A helical minibinder on a RidA family protein

The surface that this binder covers on its target, a RidA family protein from Alphaproteobacteria, has two main parts. One is a helix bearing arginines beside small and nonpolar residues. The other is a loop rich in prolines and acidic side chains. The binder, a chain of 65 residues, lays its first helix across both and reaches the loop with its second. All structures and outcomes described here are computed, and none has been measured.

Target sequence: MPGVIKRFVNGDPSLKTFQAHAPWAEAVEVPPGATFLFLSGQVPPPLHEEADPDDPASYGSTEDQTRGALALIRRLLADKGYALGDIVKMTAYLCADPAKGGGLDLDGFGAAYRKFFSATGPLPARTRVEVRQLMSAAWLVEIEVIAAKVQQNEMGDEE

Starting binder: SEREERISEVYSLIAADLAEIGQIKRMLRHGGNLTDEERKELEDELEEVKEELREYEEEEDELLQ

A model of the two together, with the target as the first chain:
């Protein structure tokens, strides 16, 4: 009997209202026999073909960068037969946004993130952390994900 | 809808092409150990990806009309 990936959203009524709207899972449990995909961390694409790769303006706000990185992740997963709904763990590395007075733009991150992950869909377990700098000073976000799938036993059907 | 699904897919295809363009440009600017052959290959790839990107951008414009 194949297992299922189990995503934990707290069922406590007081926490359920809060957790029911949270765009992340408290935990994700992966059964034996699942296949894992470990995707390298993705940095945001430039906003335009002609953008200077070293110019912060080429990448936009934290919201723009998060949106681009997630769209890139979606494409890279699709190339390998995975969907965003297969993500079981996400780690987001964030830099202070100069447009926000040197603090993290968590609202910008959240606005972009919610376009890709709905509270009613499969949600990853998620960590967000501030780092002093990514490999380019222009990047405000880098996102790494782990996806997992339970293979469907198509060969086990009747003969 | 199928149109909404294609819009999302095209957006991701655009993001991937832009990412590749940015990566190639950074390699051409900061890759101090590139041979002439490697540089030529990257420049050729850059032009190919730019052309592909323009096709996806045209499709996106049509889908968003």
């Amino acid at each position: 009997m194949p297992g299922v990936i189990k995503r934990f959203v707290n069922g406590d009524p007081s926490l359920k209202t809060f957790q029911a709207h949270a765009p992340w899972a408290e935990a994700v449990e992966v059964p034996p026999g699942a296949t894992f995909l470990f995707l390298s961390g993705q940095v945001p694409p430039p906003l335009h073909e002609e953008a200077d790769p070293d110019d912060p303006a080429s990448y936009g706000s934290t919201e723009d960068q998060t949106r681009g990185a997630l769209a890139l992740i979606r494409r890279l997963l699709a190339d390998k037969g995975y969907a965003l709904g297969d993500i079981v763990k996400m780690t987001a590395y964030l830099c202070a946004d100069p447009a926000k007075g040197g603090g993290l733009d968590l609202d910008g991150f959240g606005a972009a993130y919610r376009k890709f992950f709905s509270a009613t869909g499969p949600l990853p377990a998620r960590t967000r952390v501030e780092v002093r700098q990514l490999m380019s000073a222009a990047w405000l976000v880098e996102i790494e994900v782990i996806a997992a799938k339970v293979q469907q036993n198509e060969m086990g059907d009747e003969e | 809808s199928e149109r909404e699904e294609r819009i999302s897919e095209v957006y991701s295809l655009i993001a991937a092409d832009l990412a590749e363009i940015g990566q190639i440009k950074r390699m051409l600017r900061h890759g101090g150990n590139l041979t002439d052959e490697e540089r030529k290959e990257l420049e050729d790839e850059l032009e190919e990806v730019k052309e592909e990107l323009r096709e996806y951008e045209e499709e996106e414009d049509e889908l968003l009309q």

Each step makes one or more replacements in the template, the best design so far, and is compared with it.

The opening step makes Y11E and R29K in the binder's first helix, and the modelled interaction gets stronger. Y11 lies against the target's R67 and A71, hydrogen bonding to R67, whereas E11 forms a salt bridge with the target's R74. K29 keeps the arginine's salt bridges to the target's D52 and D54 but leaves P53. The binder's A15 also gains contact with the target's L72. The new charge pair is a plausible cause, though the replacements are not tested apart. Both enter the template.

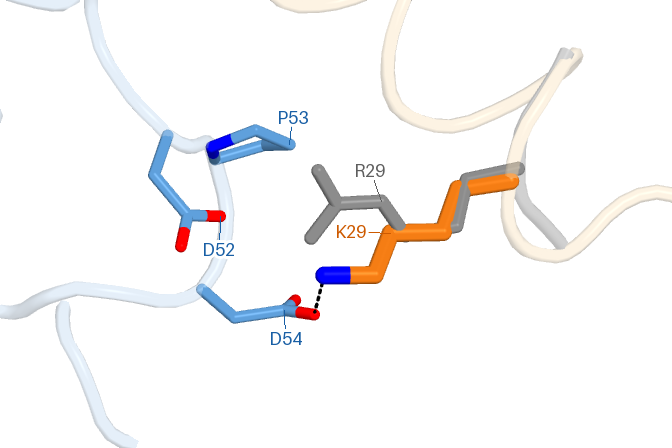
R29K beside the target's D52, P53 and D54, with the old side chain gray, the new one orange and target residues blue. The close-ups each come from a single predicted structure, whose polar contacts are dashed; the text counts only contacts that most of the models share.

S12Y with K25V brings a large predicted loss, and the model cannot place the binder reliably. In the template, S12 hydrogen bonds to the target's R74 and the backbone of A71, while K25 bonds to the backbone of the target's E49 and A51. Tyrosine may be too bulky for the serine's place, and valine has no side-chain donor, so either could contribute.

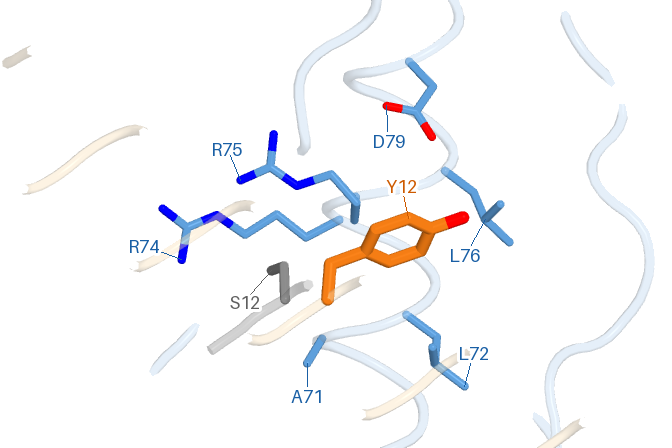
S12Y near the target's A71, R74 and R75.

Pairing I21K with K50N ranks far lower and leaves the binding position uncertain. The binder's I21 rests on the target's E49, which K50, on the second helix, only grazes. A lysine near a glutamate might seem attractive, but it removes a branched nonpolar surface, and asparagine takes away a positive charge near the acidic loop.

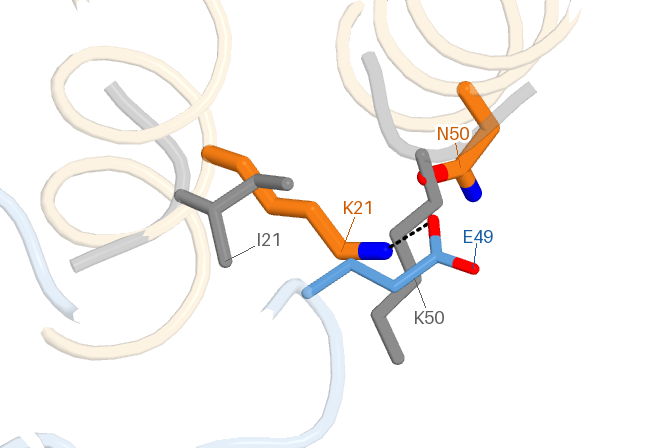
I21K and K50N around the target's E49.

With R26N and K29N, the modelled interaction gets much weaker and no dependable arrangement emerges. The binder's R26 lies against the target's P53 and W139, and K29 pairs with the target's D52 and D54. Short, neutral asparagines probably supply neither the reach for the first role nor the charge for the second.

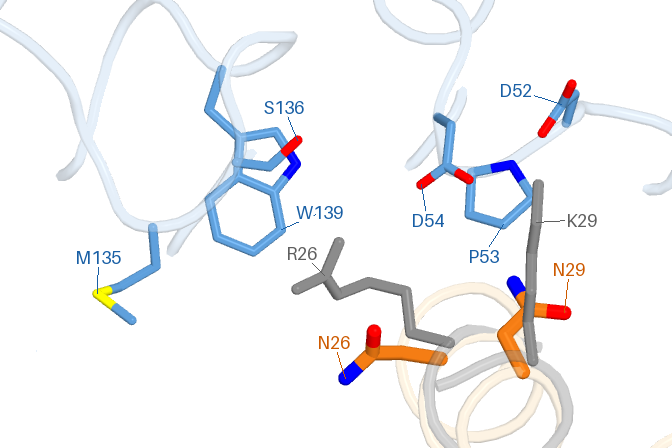
R26N and K29N laid onto the template's pose, near the target's D52, P53, D54 and W139.

L18E on its own is expected to hurt greatly, and the model no longer settles on a placement. The binder's L18 sits against the target's L47 and H48. Glutamate would put a charge into this largely nonpolar contact, close to an already acidic loop, which suggests that the position needs a hydrophobic side chain.

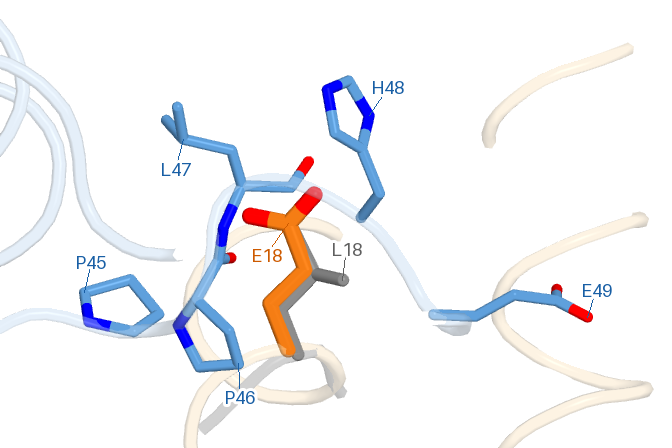
L18E laid onto the template's pose, beside the target's L47, H48 and E49.

The next step combines S12T, A16L, R26Q and K50M, for a large predicted loss with no trustworthy pose. The binder's S12 and A16 both lie against the target's R75, where larger residues may crowd the helices. Glutamine shortens the side chain facing the target's P53 and W139, and both it and methionine remove a positive charge. The blame cannot be divided.

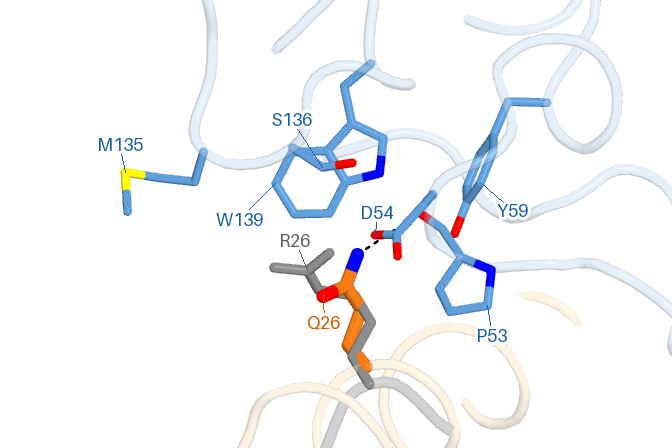
R26Q near the target's P53, Y59 and W139.

A variant carrying E9V, L18F, R26K and K29R also ranks far lower, its position unresolved. Valine cannot keep the salt bridge from the binder's E9 to the target's R75, phenylalanine is larger and stiffer than L18, and lysine lacks the flat end group of R26. Arginine at binder position 29 pairs with the target's aspartates in the starting design, making it the least likely cause.

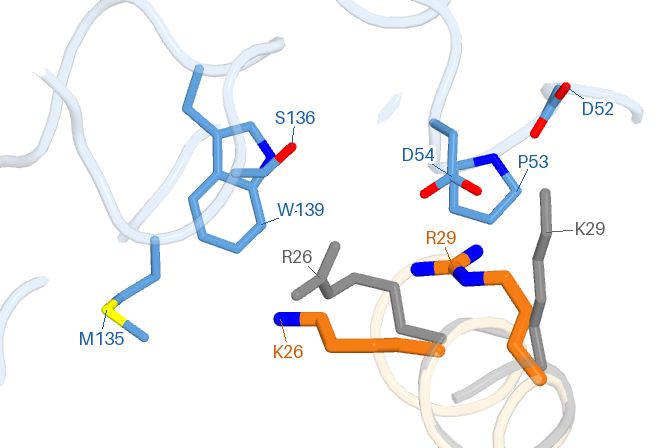
R26K and K29R laid onto the template's pose, near the target's D52, P53, D54 and W139.

L13M and K25D together make the modelled interaction much weaker, again without a clear placement. Methionine is a mild substitute for the leucine resting on the target's R75. Aspartate at binder position 25 is more drastic: it cannot donate the lysine's hydrogen bonds to the loop backbone, and it may be repelled by the target's E49 and E50.

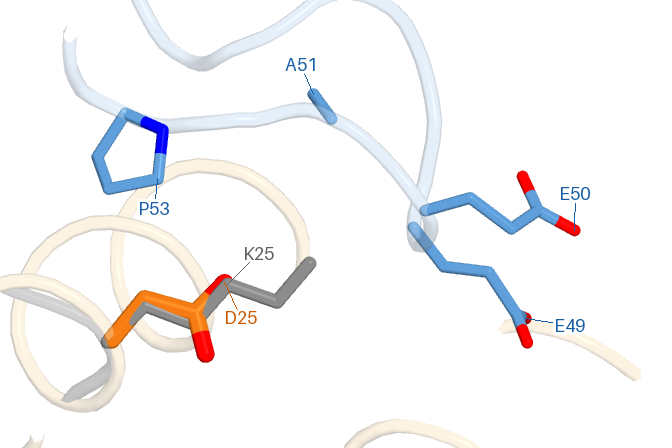
K25D laid onto the template's pose, beside the target's E49, E50, A51 and P53.

For E11F, L13M, K29Q and R54K, the result is a large predicted loss. F11 lies on the target's R67 and A71, much as the original tyrosine does, and the salt bridge to R74 is gone. M13 and Q29 merely brush the target's R75 and D54, respectively, and K54 fails to hold the arginine's bridge to the target's E49. The binder's A15 also leaves the target's L72. Losing charge pairs at both ends of the site probably matters.

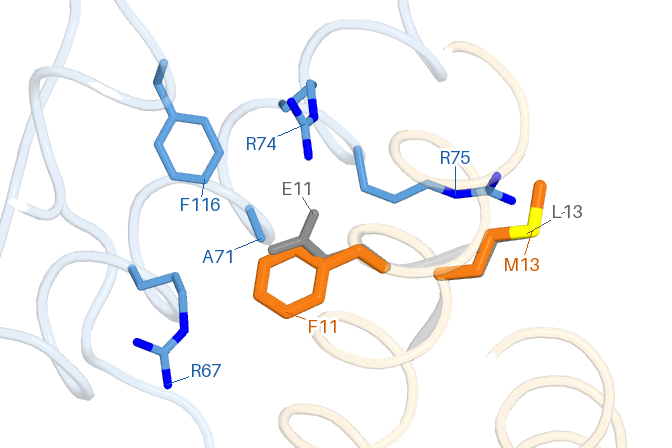
E11F and L13M near the target's R67, A71, R74 and R75.

The single replacement K25L yields a predicted gain. Leucine gives up the lysine's hydrogen bonds to the loop backbone and nestles against the target's A51 and P53, while the binder's K29 comes into contact with P53. Although the loop is acidic, this spot offers a methyl group and a proline ring, which apparently suit a nonpolar partner. L25 is carried forward.

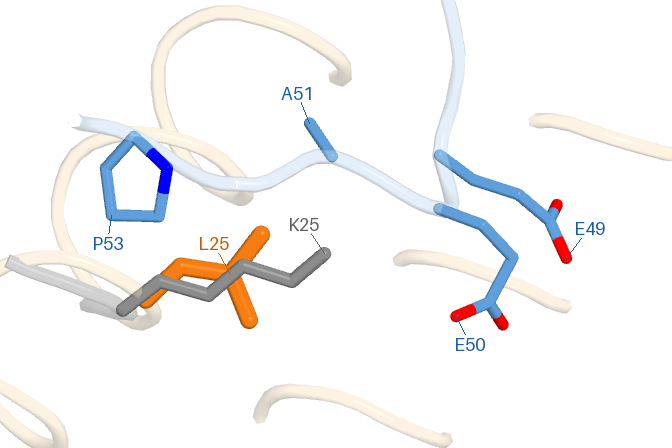
K25L beside the target's E49, A51 and P53.

E2A leaves the ranking essentially unchanged. Near the start of the binder's first helix, neither side chain makes lasting contact with the target. The template keeps E2.

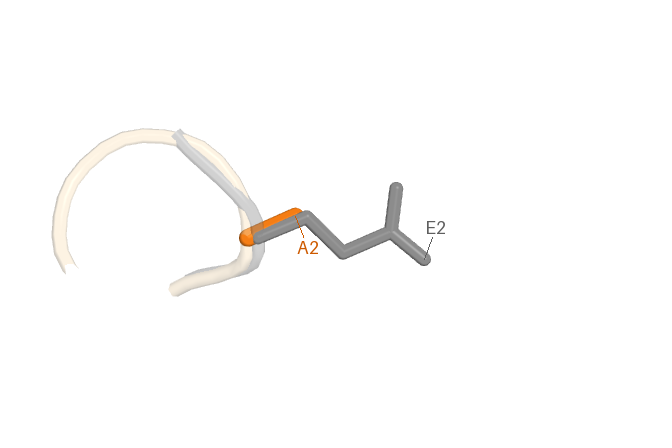
E2A, with no target residue close enough to be drawn.

With L13Q, the modelled interaction gets weaker. Glutamine still lies against the target's R75 and even adds a hydrogen bond to it. An exposed hydrogen bond competes with water, so it may be worth less than leucine's cover of the arginine's hydrocarbon stem. L13 stays.

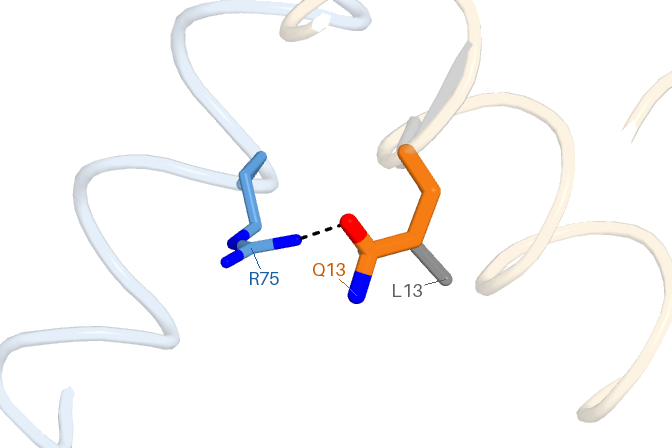
L13Q beside the target's R75.

Combining I21L with L25Y is expected to hurt badly. The binder shifts, L21 loses the isoleucine's contact with the target's E49, and Y25 lies on the target's E50 instead of A51 and P53. The ring may be too large for the leucine's niche, although the change of branching at binder position 21 could also contribute.

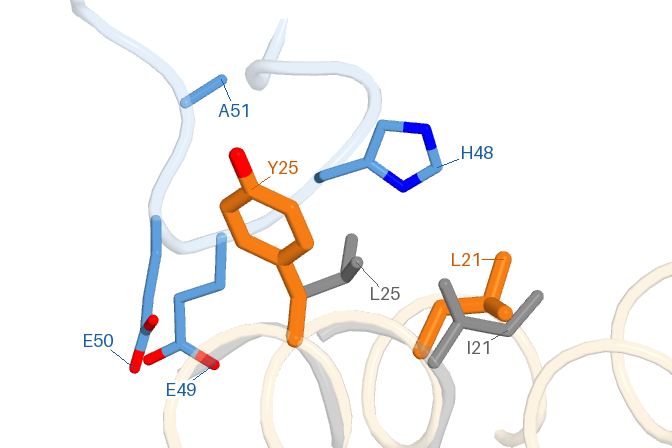
L25Y and I21L, with the old binder laid onto the new pose, near the target's E49, E50 and A51.

On the second helix, K50Y and R54L produce a large predicted loss and no reliable placement. In the template, the binder's K50 now forms a salt bridge with the target's E50, and its R54 forms one with the target's E49. Neutral side chains can keep neither, which likely leaves this helix poorly matched to the loop.

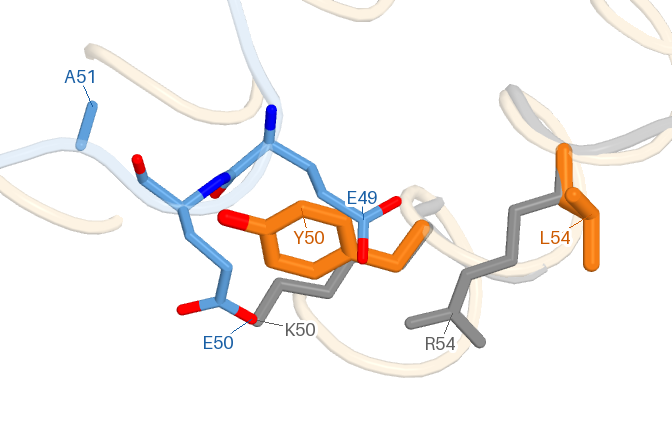
K50Y and R54L laid onto the template's pose, near the target's E49 and E50.

The set S8D, E45R, K50R and E58A ranks higher. D8 keeps the backbone hydrogen bond to the target's R74 and now also lies against that residue. R50 retains the bridge to the target's E50 and adds a hydrogen bond to the backbone of E49, as arginine's several donors allow. Binder positions 45 and 58 make no lasting target contact, though both changes make the binder less negative. No single replacement can take the credit, and all four join the template.

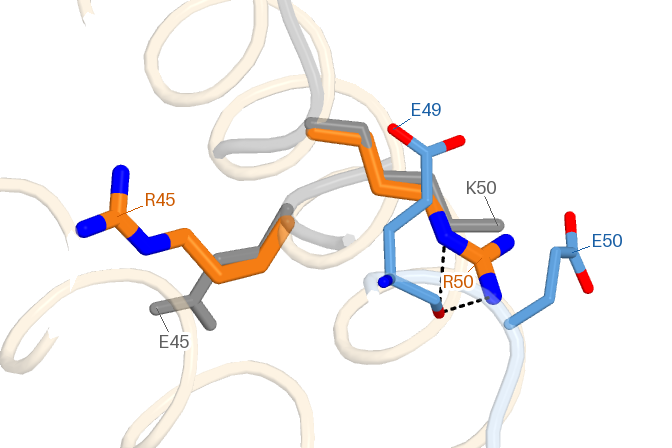
K50R and E45R, with the target's E49 and E50.

K40E makes no appreciable predicted difference. This position on the binder's second helix has no stable contact with the target before or after the charge reversal, and K40 is retained.

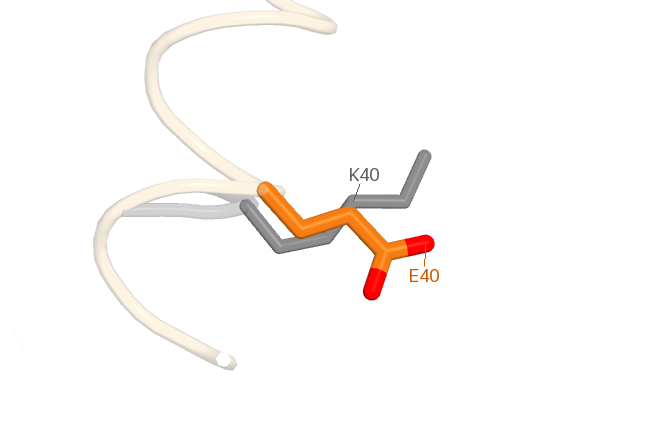
K40E, with no target residue near enough to be shown.

R50K, L53N, E55A and E60Y together rank about level with the template, which is kept. K50 holds the bridge to the target's E50 but drops the backbone hydrogen bond, N53 scarcely reaches the target's E49, and binder positions 55 and 60 stay clear of the target. The binder's L18 also leaves the target's L47. These losses may be offset as the binder's R54 settles against E49 and its E57 no longer sits close to that like charge.

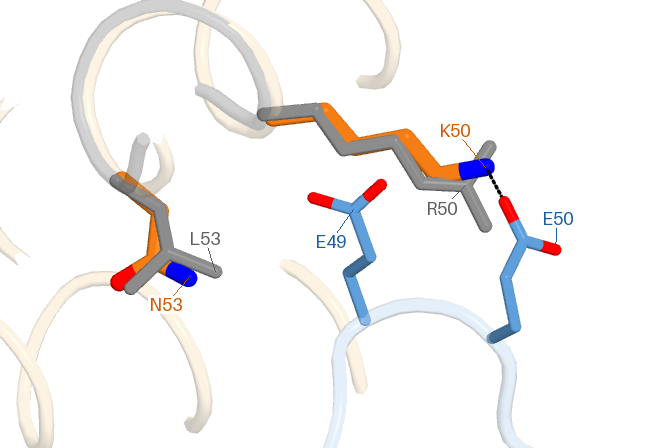
R50K and L53N beside the target's E49 and E50.

Under E9D, L13D, I21H and R50K, the modelled interaction gets much weaker. D9 loses a marginal contact with the target's R75, and D13 trades leucine's packing there for a salt bridge. H21 touches the target's E49 and E50, hydrogen bonding to the latter's backbone, while K50 keeps only its salt bridge. The binder's L25 slides from the target's A51 toward E50, and K29 no longer lies against the target's P53 and D54. The new polar contacts seem not to repay the lost packing.

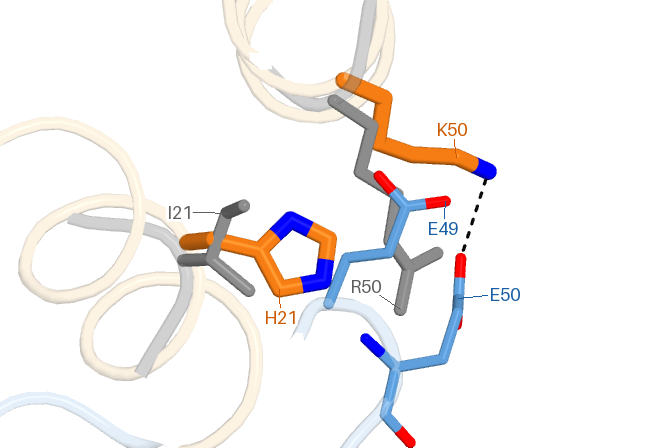
R50K and I21H beside the target's E49 and E50.

A15M alone gives a large predicted loss. The binder's alanine fits against the target's A71 and L72, while methionine reaches P45, G68 and L72. At the same time, the binder's D8 and E11 lose their hold on the target's R74. The longer side chain probably props the helices apart, so A15 remains.

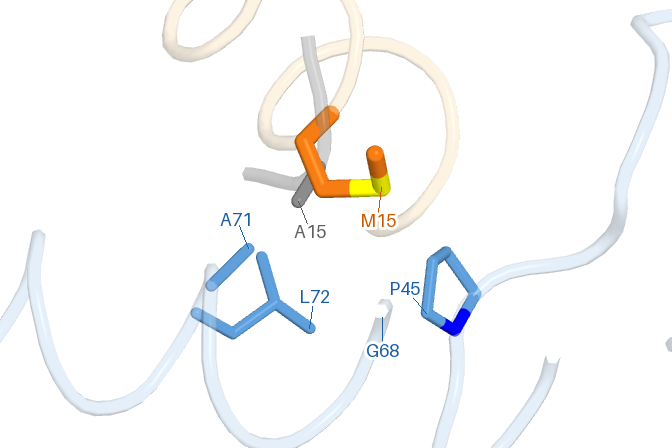
A15M among the target's P45, G68, A71 and L72.

The best design overall carries S8D, Y11E, K25L, R29K, E45R, K50R and E58A. It ranks far higher than the starting binder, and its interface is predicted with confidence.

Final binder: SEREERIDEVESLIAADLAEIGQILRMLKHGGNLTDEERKELEDRLEEVREELREYEAEEDELLQ

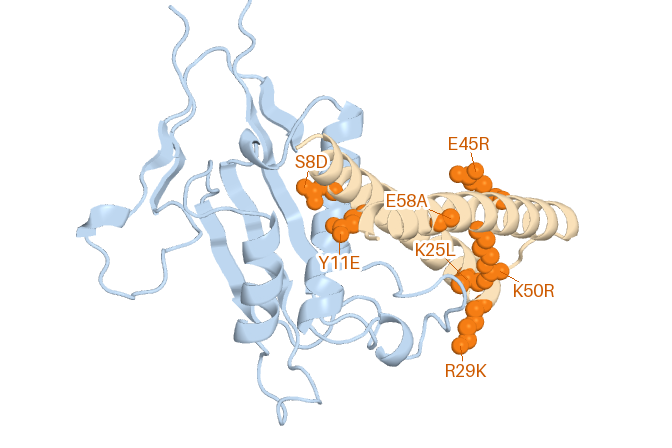
The whole final complex, with the target pale blue, the binder pale orange and side chains that differ from the start as orange spheres.

Against the target's helix, the predictions favor acidic residues at binder positions 8 and 11 near R74, and small ones at 12, 15, 16 and 19 along A71, L72 and R75. They favor nonpolar side chains on the binder at L13, L18, I21 and L25, covering the target's R75, L47 and H48, E49, and A51 and P53, respectively. The acidic loop appears to want positive partners: binder position 29 for the target's D52 and D54, position 50 for E50 and position 54 for E49. The binder's R26 supplies a long side chain against the target's P53 and W139, and its H30 a hydrogen bond to D54.

Single replacements give the clearest guidance, favoring leucine at binder position 25 and warning against methionine at 15, glutamate at 18 and glutamine at 13. The other preferences rest on combined changes or modelled contacts. Overall, the predictions argue against adding bulk where the helices meet, trading nonpolar packing for polar bonds, and removing the positive charges that face the loop.